# Side-chain recognition in a nanobody designed against a PIN domain nuclease

The target, a PIN domain nuclease from a Gammaproteobacteria bacterium: MKTVVIDTNALISFLTDRNPEQQDKIASLLQDAAELRITVLIHHHVLSEFVYVLDSIYEIPKTSINAMISDLAEMPGIEFISSLDVATLLSLWPESVADYGDAMIVSASLAVKGSVIATFDKNLRKSLSRLNLNTFKMS

The starting binder, a nanobody (VHH): QVQLVESGGGLVRTGGSLRLSCAASGSISSLPPMKWYRQAPGLQREWIATIFILGSTLYASSVEGRFTGSRENEETVYLYLNNLEPEDTAVYYCEVLDTSTREKYWGQGTQVTVSS

Predicted structure:
């Protein structure tokens, strides 16, 4: 069973209509998780960024964001993680991974053997390639 | 209190279609995700769809491609059942979570019967 670490932009692409193609791809990923074909890990940093974007940019009511996260938390195959390996994080950021949030995601993925990262972000994908790390193939 | 009412069930032949609806009333948070479940005779309740606040949906693989969920507004969702088979015969329920109380509310269910 594959383990996938999802980044913030991928999660937002599912829950908004900003990019229908990306939305469909993440819907397939989350359906696989709901059916226990994969495990999707949501790092607490991703959750924090997710809440900020929905609240501050999309102006979605906080009670609605709570309900959305509650539904995600009840899905089989979705797990929230809070790992923090400061030594690994600092070894990645900023030299190998320029964005701090991305470095948190990469560090979290390295702590879970066999995990891969699901992202649409071109810069993060380039960083993963330079690190000889695979991304999850979406579709 | 939150109240949910499912409707739209009925008797239909194999290959037929139905539209189920779920209407919420009472003290419910705006734009809640709503879920659809079903329970066939002698089986456990089965998740079949989640309709999120902005209309994005997830489906169980058993119904993907045949069922389509949509959100009409903050209190009403639909589930379109297409290409129905006898195995789809069940009582269909909707569910919502009240985030302030952390209580789940279920409707009474609506019966769908698919004949050969």
């Amino acid at each position: 069973m594959k383990t996938v670490v999802i980044d913030t932009n991928a999660l937002i692409s599912f829950l908004t209509d900003r990019n229908p193609e990306q939305q469909d791809k993440i819907a397939s990923l989350l359906q696989d998780a709901a059916e226990l074909r994969i495990t999707v890990l949501i790092h607490h940093h991703v959750l924090s960024e997710f809440v900020y974007v929905l609240d501050s940019i999309y102006e979605i009511p906080k009670t609605s964001i709570n309900a959305m996260i509650s539904d995600l938390a009840e899905m089989p195959g979705i797990e929230f993680i809070s790992s923090l390996d400061v030594a690994t994080l600092l070894s990645l950021w900023p030299e190998s991974v320029a964005d701090y949030g991305d470095a948190m995601i990469v560090s979290a993925s390295l702590a879970v053997k066999g995990s891969v990262i699901a992202t649409f972000d071109k810069n993060l994908r380039k960083s993963l390639s330079r690190l000889n790390l695979n991304t999850f193939k979406m579709s | 209190q939150v109240q949910l009412v499912e409707s739209g069930g009925g008797l239909v032949r194999t290959g037929g279609s139905l539209r189920l609806s779920c209407a919420a009333s009472g003290s419910i948070s705006s734009l809640p995700p709503m879920k659809w479940y079903r329970q066939a005779p002698g089986l456990q309740r089965e998740w079949i769809a989640t309709i999120f606040i902005l209309g994005s949906t997830l489906y169980a693989s058993s119904v993907e491609g045949r069922f389509t969920g949509s959100r009409e507004n903050e209190e009403t969702v639909y589930l379109y059942l297409n290409n129905l088979e006898p195995e789809d015969t069940a009582v269909y329920y909707c569910e919502v979570l009240d985030t302030s109380t952390r209580e789940k509310y279920w409707g009474q269910g609506t019966q769908v019967t698919v004949s050969s």

Residues are numbered sequentially along each chain, without an antibody numbering scheme. All structures and outcomes come from computation, not from experiment.

The site is largely helical. The binder's CDR2 covers a mostly nonpolar patch that includes target F14, L15, A27, L30, M68 and M75. CDR1 and CDR3 face the stretch from target N66 to E74, where D71 and E74 supply negative charge, and the framework hydrogen-bonds to target Q31 and E35. Each step is compared with the parent sequence, the best design up to that point.

## 1. L58F

The L58F variant is predicted to bind the target less well than the parent sequence. In CDR2, L58 nestles against target F14, A27, L30 and M75. With phenylalanine the complex cannot be placed reliably, so its contacts are unknown. A rigid ring may be too bulky for this space.

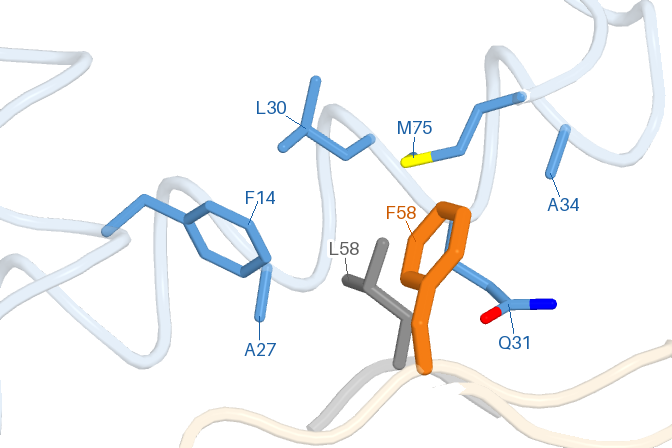
L58F beside target F14, A27, L30 and M75, with the old side chain gray, the new one orange and target residues blue. Throughout, dashed lines are the polar contacts of just the one model drawn; the discussion ignores those that don't recur across predictions.

## 2. S56I

For S56I, the prediction is that binding deteriorates. S56, also in CDR2, lies against target F14. Isoleucine might seem a natural partner for an aromatic ring, but the variant has no dependable binding geometry. The position may need a small or polar side chain.

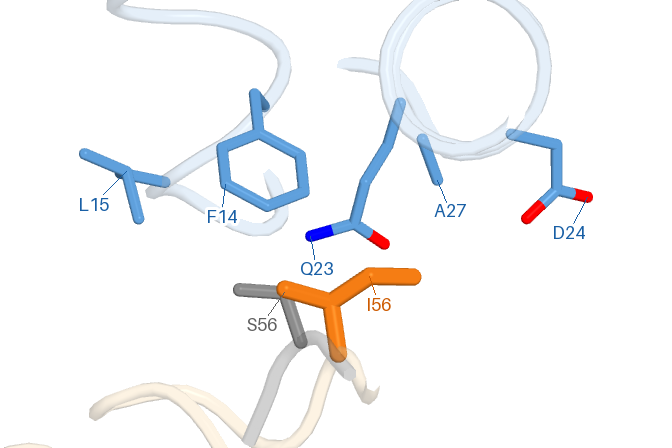
S56I with target F14, L15, Q23, D24 and A27.

## 3. T99Q

The affinity of T99Q is estimated to be lower than that of the parent sequence. In CDR3, the compact T99 rests on target N66 and A67. Glutamine is longer and more flexible and may fit there less neatly, although the model is too uncertain to show how.

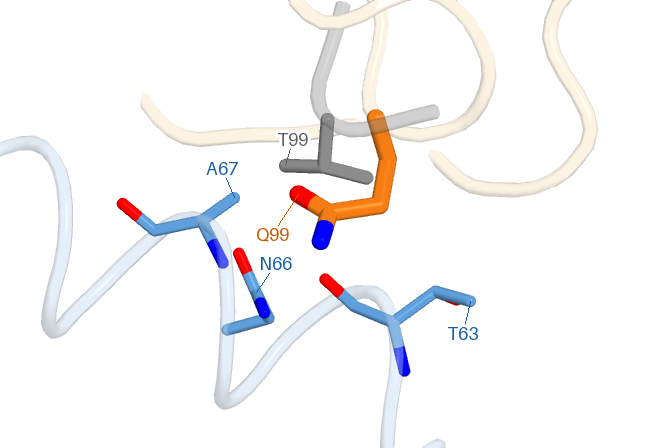
T99Q with target T63, N66 and A67.

## 4. I53A/L58T

The I53A/L58T variant probably binds more weakly, according to the calculation. In the parent sequence, I53 contacts target S64 and M68, while L58 occupies the patch by target F14. Both substitutions remove nonpolar surface from CDR2, and no credible arrangement emerges. Their effects cannot be separated, and the starting design remains the parent sequence.

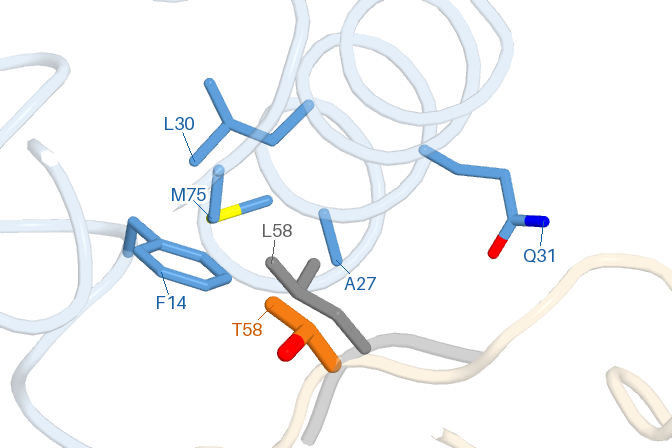
L58T with target F14, A27, L30, Q31 and M75.

## 5. P33A

With P33A, predicted binding improves. P33 in CDR1 touches target A67, M68 and D71. Alanine keeps only the contact with D71, but adds a backbone hydrogen bond to it. Unlike proline, alanine has an amide hydrogen to offer a carboxylate, which plausibly explains the gain.

The improvement comes even though binder K35 loses its salt bridges to target D71 and E74, and binder F52 loses contact with target M68. P33A is carried forward.

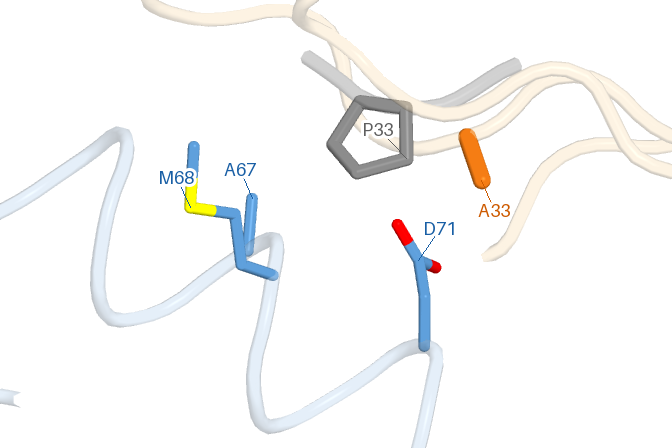
P33A with target A67, M68 and D71.

## 6. S30G/T57V/L58I

The estimated affinity of S30G/T57V/L58I is far higher than that of the parent sequence. In CDR1, S30 lies against target T63, whereas G30 makes a backbone hydrogen bond to target S64, perhaps helped by glycine's flexibility. In CDR2, T57 grazes target A27, and V57 grazes both A27 and Q31. I58 keeps leucine's contacts with target F14, A27, Q31 and M75 but gives up L30.

Elsewhere, binder K35 regains its salt bridge to target D71, while binder F52 and I53 part from target L72 and S64, respectively. No single substitution can be credited, and all three enter the parent sequence.

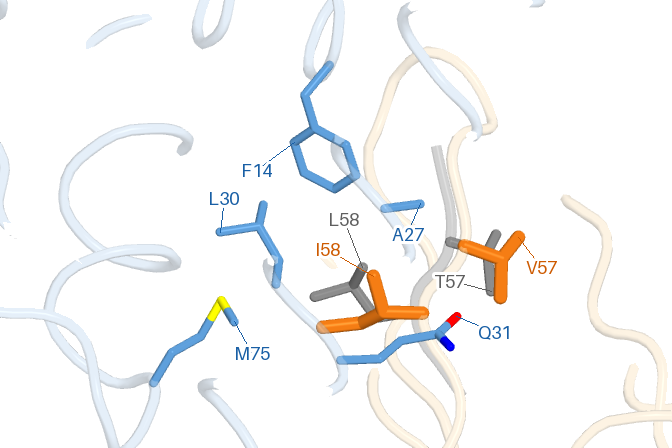
L58I and T57V with target F14, A27, L30, Q31 and M75.

## 7. P32K

The P32K variant is expected to bind much more weakly. P32 in CDR1 only brushes target A67 and D71. Lysine could in principle pair with the aspartate, but the modelled complex becomes unreliable. There may be too little room for a long side chain, whatever its charge.

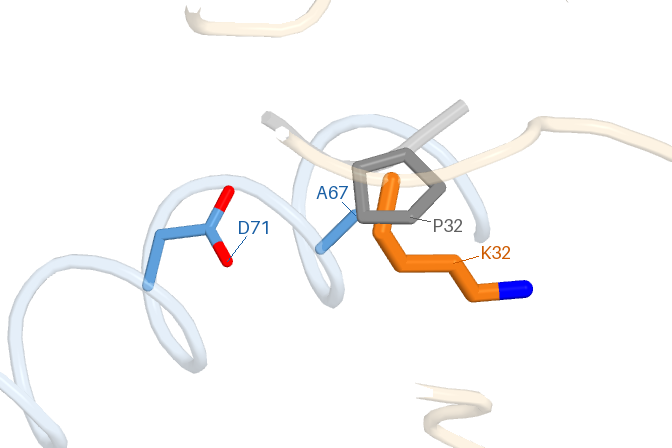
P32K with target A67 and D71.

## 8. K104E

For K104E, computed binding deteriorates. K104 in CDR3 forms a salt bridge with target E74, whereas glutamate makes no lasting contact with the target. The likely cause is that a complementary charge gives way to one that E74 repels.

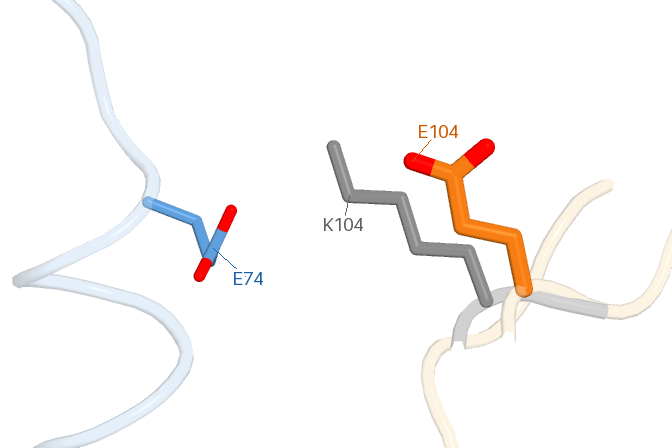
K104E with target E74.

## 9. S56I/L97K

The affinity of S56I/L97K is estimated to be far below that of the parent sequence. Here S56 hydrogen-bonds to the backbone of target F14 and lies against F14 and Q23, while L97 in CDR3 rests on target E74. The variant yields no trustworthy structure.

Isoleucine lacks serine's hydroxyl and was already unfavorable in step 2. Lysine at 97 may add to the loss, but it is not tested alone.

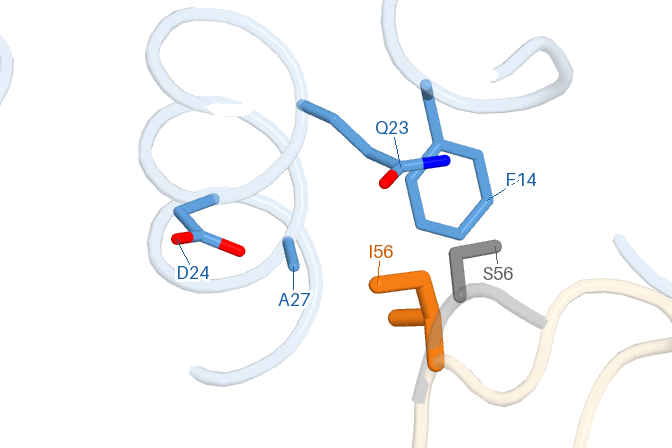
S56I with target F14, Q23, D24 and A27.

## 10. I58L/K104H

The I58L/K104H variant is predicted to bind better. Restoring leucine at 58 recovers the contact with target L30 and keeps those with F14, A27, Q31 and M75. At 104, histidine replaces the salt bridge to target E74 with a hydrogen bond.

Either substitution could be responsible, and both are carried forward. The reversal at 58 suggests that isoleucine was not essential to the gain in step 6.

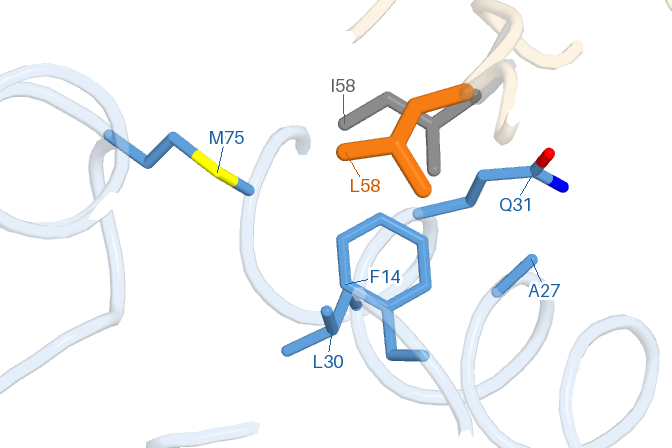
I58L with target F14, A27, L30, Q31 and M75.

## 11. L97F

With L97F, modelled binding holds steady. Leucine and phenylalanine both lie against target S70 and E74, so the position appears to accept a larger nonpolar group. Nearby, binder T99 trades its contact with target A67 for one with S70 and a hydrogen bond to N66, while binder R102 loses its hydrogen bond to target S70. These shifts seem to balance, and the parent sequence keeps L97.

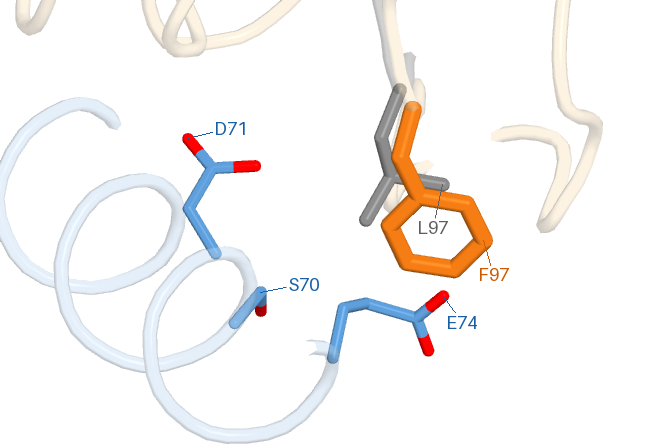
L97F with target S70, D71 and E74.

## 12. P32L/L58Y

The estimated affinity of P32L/L58Y is far lower than that of the parent sequence. P32 skims target A67 and D71, and L58 is seated among target F14, A27, L30, Q31 and M75. Both replacements are larger, and the complex cannot be modelled with confidence. Crowding at either position would agree with steps 1 and 7, but the loss cannot be apportioned.

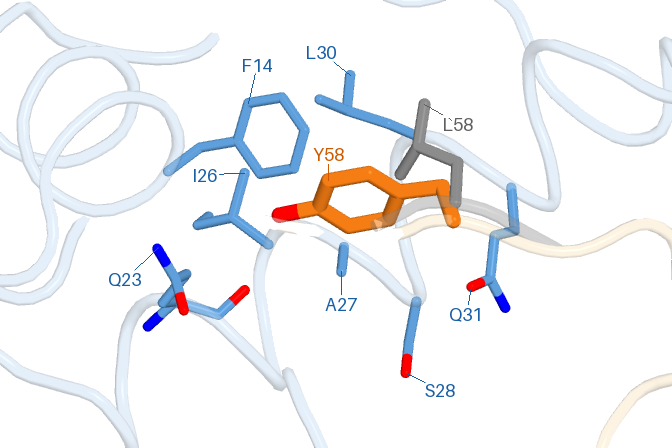
L58Y, with the variant laid onto the earlier design's pose, beside target F14, A27, L30 and Q31.

## 13. L97R

The L97R variant is predicted to bind much less well. Leucine contacts target S70 and E74, whereas arginine stays against E74 and forms salt bridges with both D71 and E74. Binder K35 switches its salt bridge from target D71 to E74, binder F52 gains contact with D71, and binder R102 loses its hydrogen bond to target S70.

These contacts do not explain so large a loss. The cost of stripping water from a charged group, or of placing it near K35, may outweigh the new pairings. Either would fit the tolerance of phenylalanine and the poor showing of the L97K-containing variant.

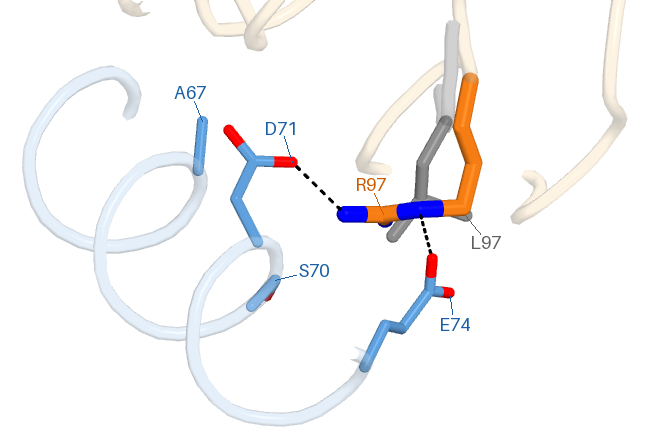
L97R with target A67, S70, D71 and E74.

## 14. P32G

For P32G, the prediction is that binding improves. Glycine, like proline, makes only glancing contact with target A67 and D71, so the differences lie elsewhere. Binder F52 gains contact with target D71, and binder I53 with target S64 and M68. Binder G30 loses its backbone hydrogen bond to target S64, while binder L54 and S56 withdraw from target T16 and Q23, respectively.

A smaller, more flexible residue may let CDR1 relax and CDR2 settle differently, consistent with the losses seen when position 32 is enlarged. P32G joins the parent sequence.

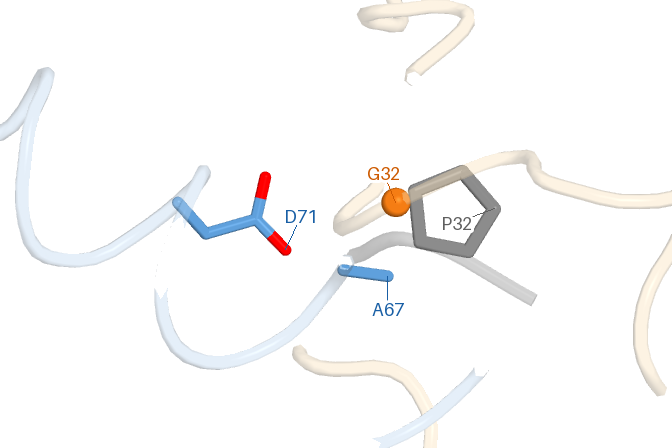
P32G with target A67 and D71.

## 15. H104N

The affinity of H104N is estimated to be close to that of the parent sequence. Asparagine preserves the hydrogen bond to target E74, suggesting that a donor matters more here than the ring. Binder L97 gains contact with target S70 and binder R102 a hydrogen bond to target N66, but binder E95 comes near the like-charged E74. H104 is retained.

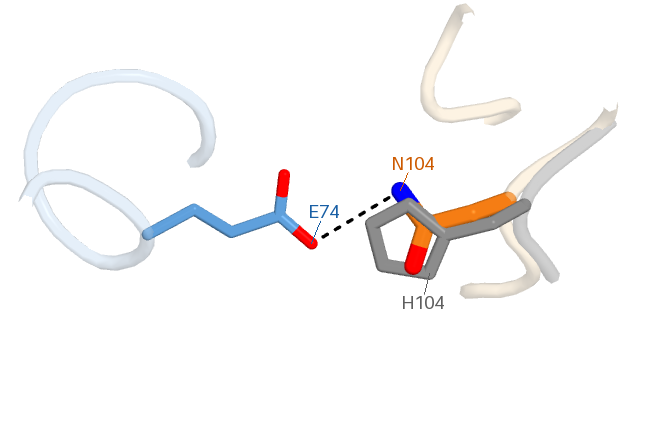
H104N with target E74.

## 16. L54V

The L54V variant is expected to bind more weakly. In CDR2, L54 reaches target M68, whereas the shorter valine contacts target L15 instead. Binder S56 gains a hydrogen bond to target Q23, which apparently does not compensate. Leucine's extra reach seems useful, and it stays.

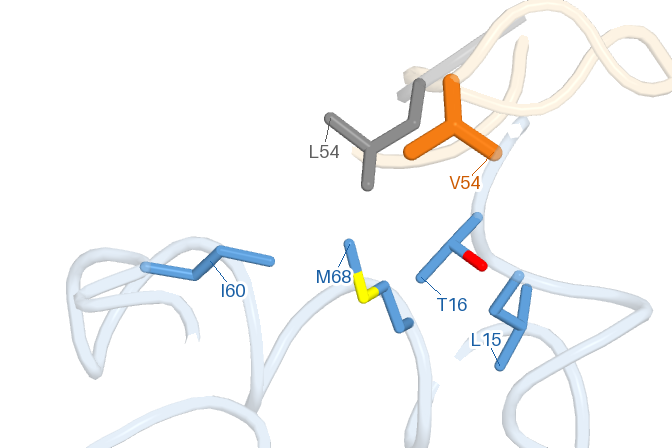
L54V with target L15, T16, I60 and M68.

## 17. L58M

With L58M, computed binding deteriorates. Methionine keeps the contacts with target F14, L30, Q31 and M75 but misses A27. An unbranched, flexible chain probably fills this space less completely than leucine does, and the substitution is not kept.

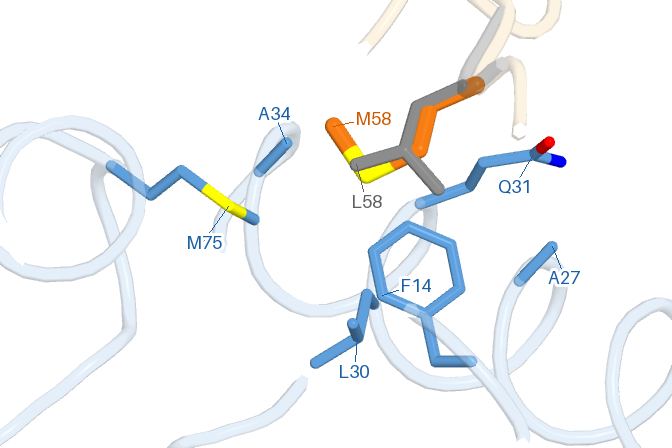
L58M with target F14, A27, L30, Q31 and M75.

## The resulting design and the demands of the site

The best design overall is that of step 14, which differs from the start by S30G/P32G/P33A/T57V/K104H. It is predicted to bind far better than the starting nanobody, and its interface is modelled with confidence.

Its sequence is: QVQLVESGGGLVRTGGSLRLSCAASGSISGLGAMKWYRQAPGLQREWIATIFILGSVLYASSVEGRFTGSRENEETVYLYLNNLEPEDTAVYYCEVLDTSTREHYWGQGTQVTVSS

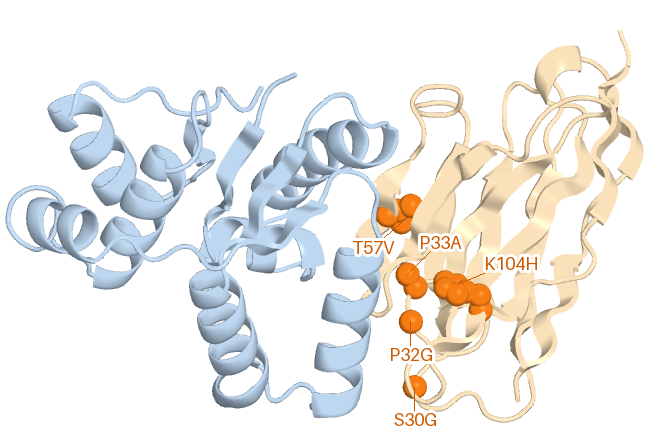
The whole final complex, with the target pale blue, the binder pale orange and the side chains that differ from the start as orange spheres.

In CDR2, the predictions favor closely fitted nonpolar side chains. Position 58 does best with a branched aliphatic residue, leucine in the final design, against target F14, A27, L30, Q31 and M75. Binder F52 covers target F14 and L15, I53 and L54 meet target M68, and the small S56 hydrogen-bonds to the backbone of target F14.

In CDR1, they favor small residues: glycine at 32, and alanine at 33 with its backbone amide available to target D71. G30 and V57 arrive together in a favorable variant, but their separate worth is unknown. In CDR3, they favor a compact residue at 99, a nonpolar one at 97 and a hydrogen-bond donor at 104 facing target E74. Binder W47, Y59, S61 and E64 complete the interface along target Q31, A34 and E35, although none is varied.

The predictions disfavor aromatic rings or methionine at 58, isoleucine at 56, shortening at 54, bulk at 32, glutamine at 99 and negative charge at 104. They also disfavor positive charge at 97, even when it forms salt bridges with the target's acidic residues.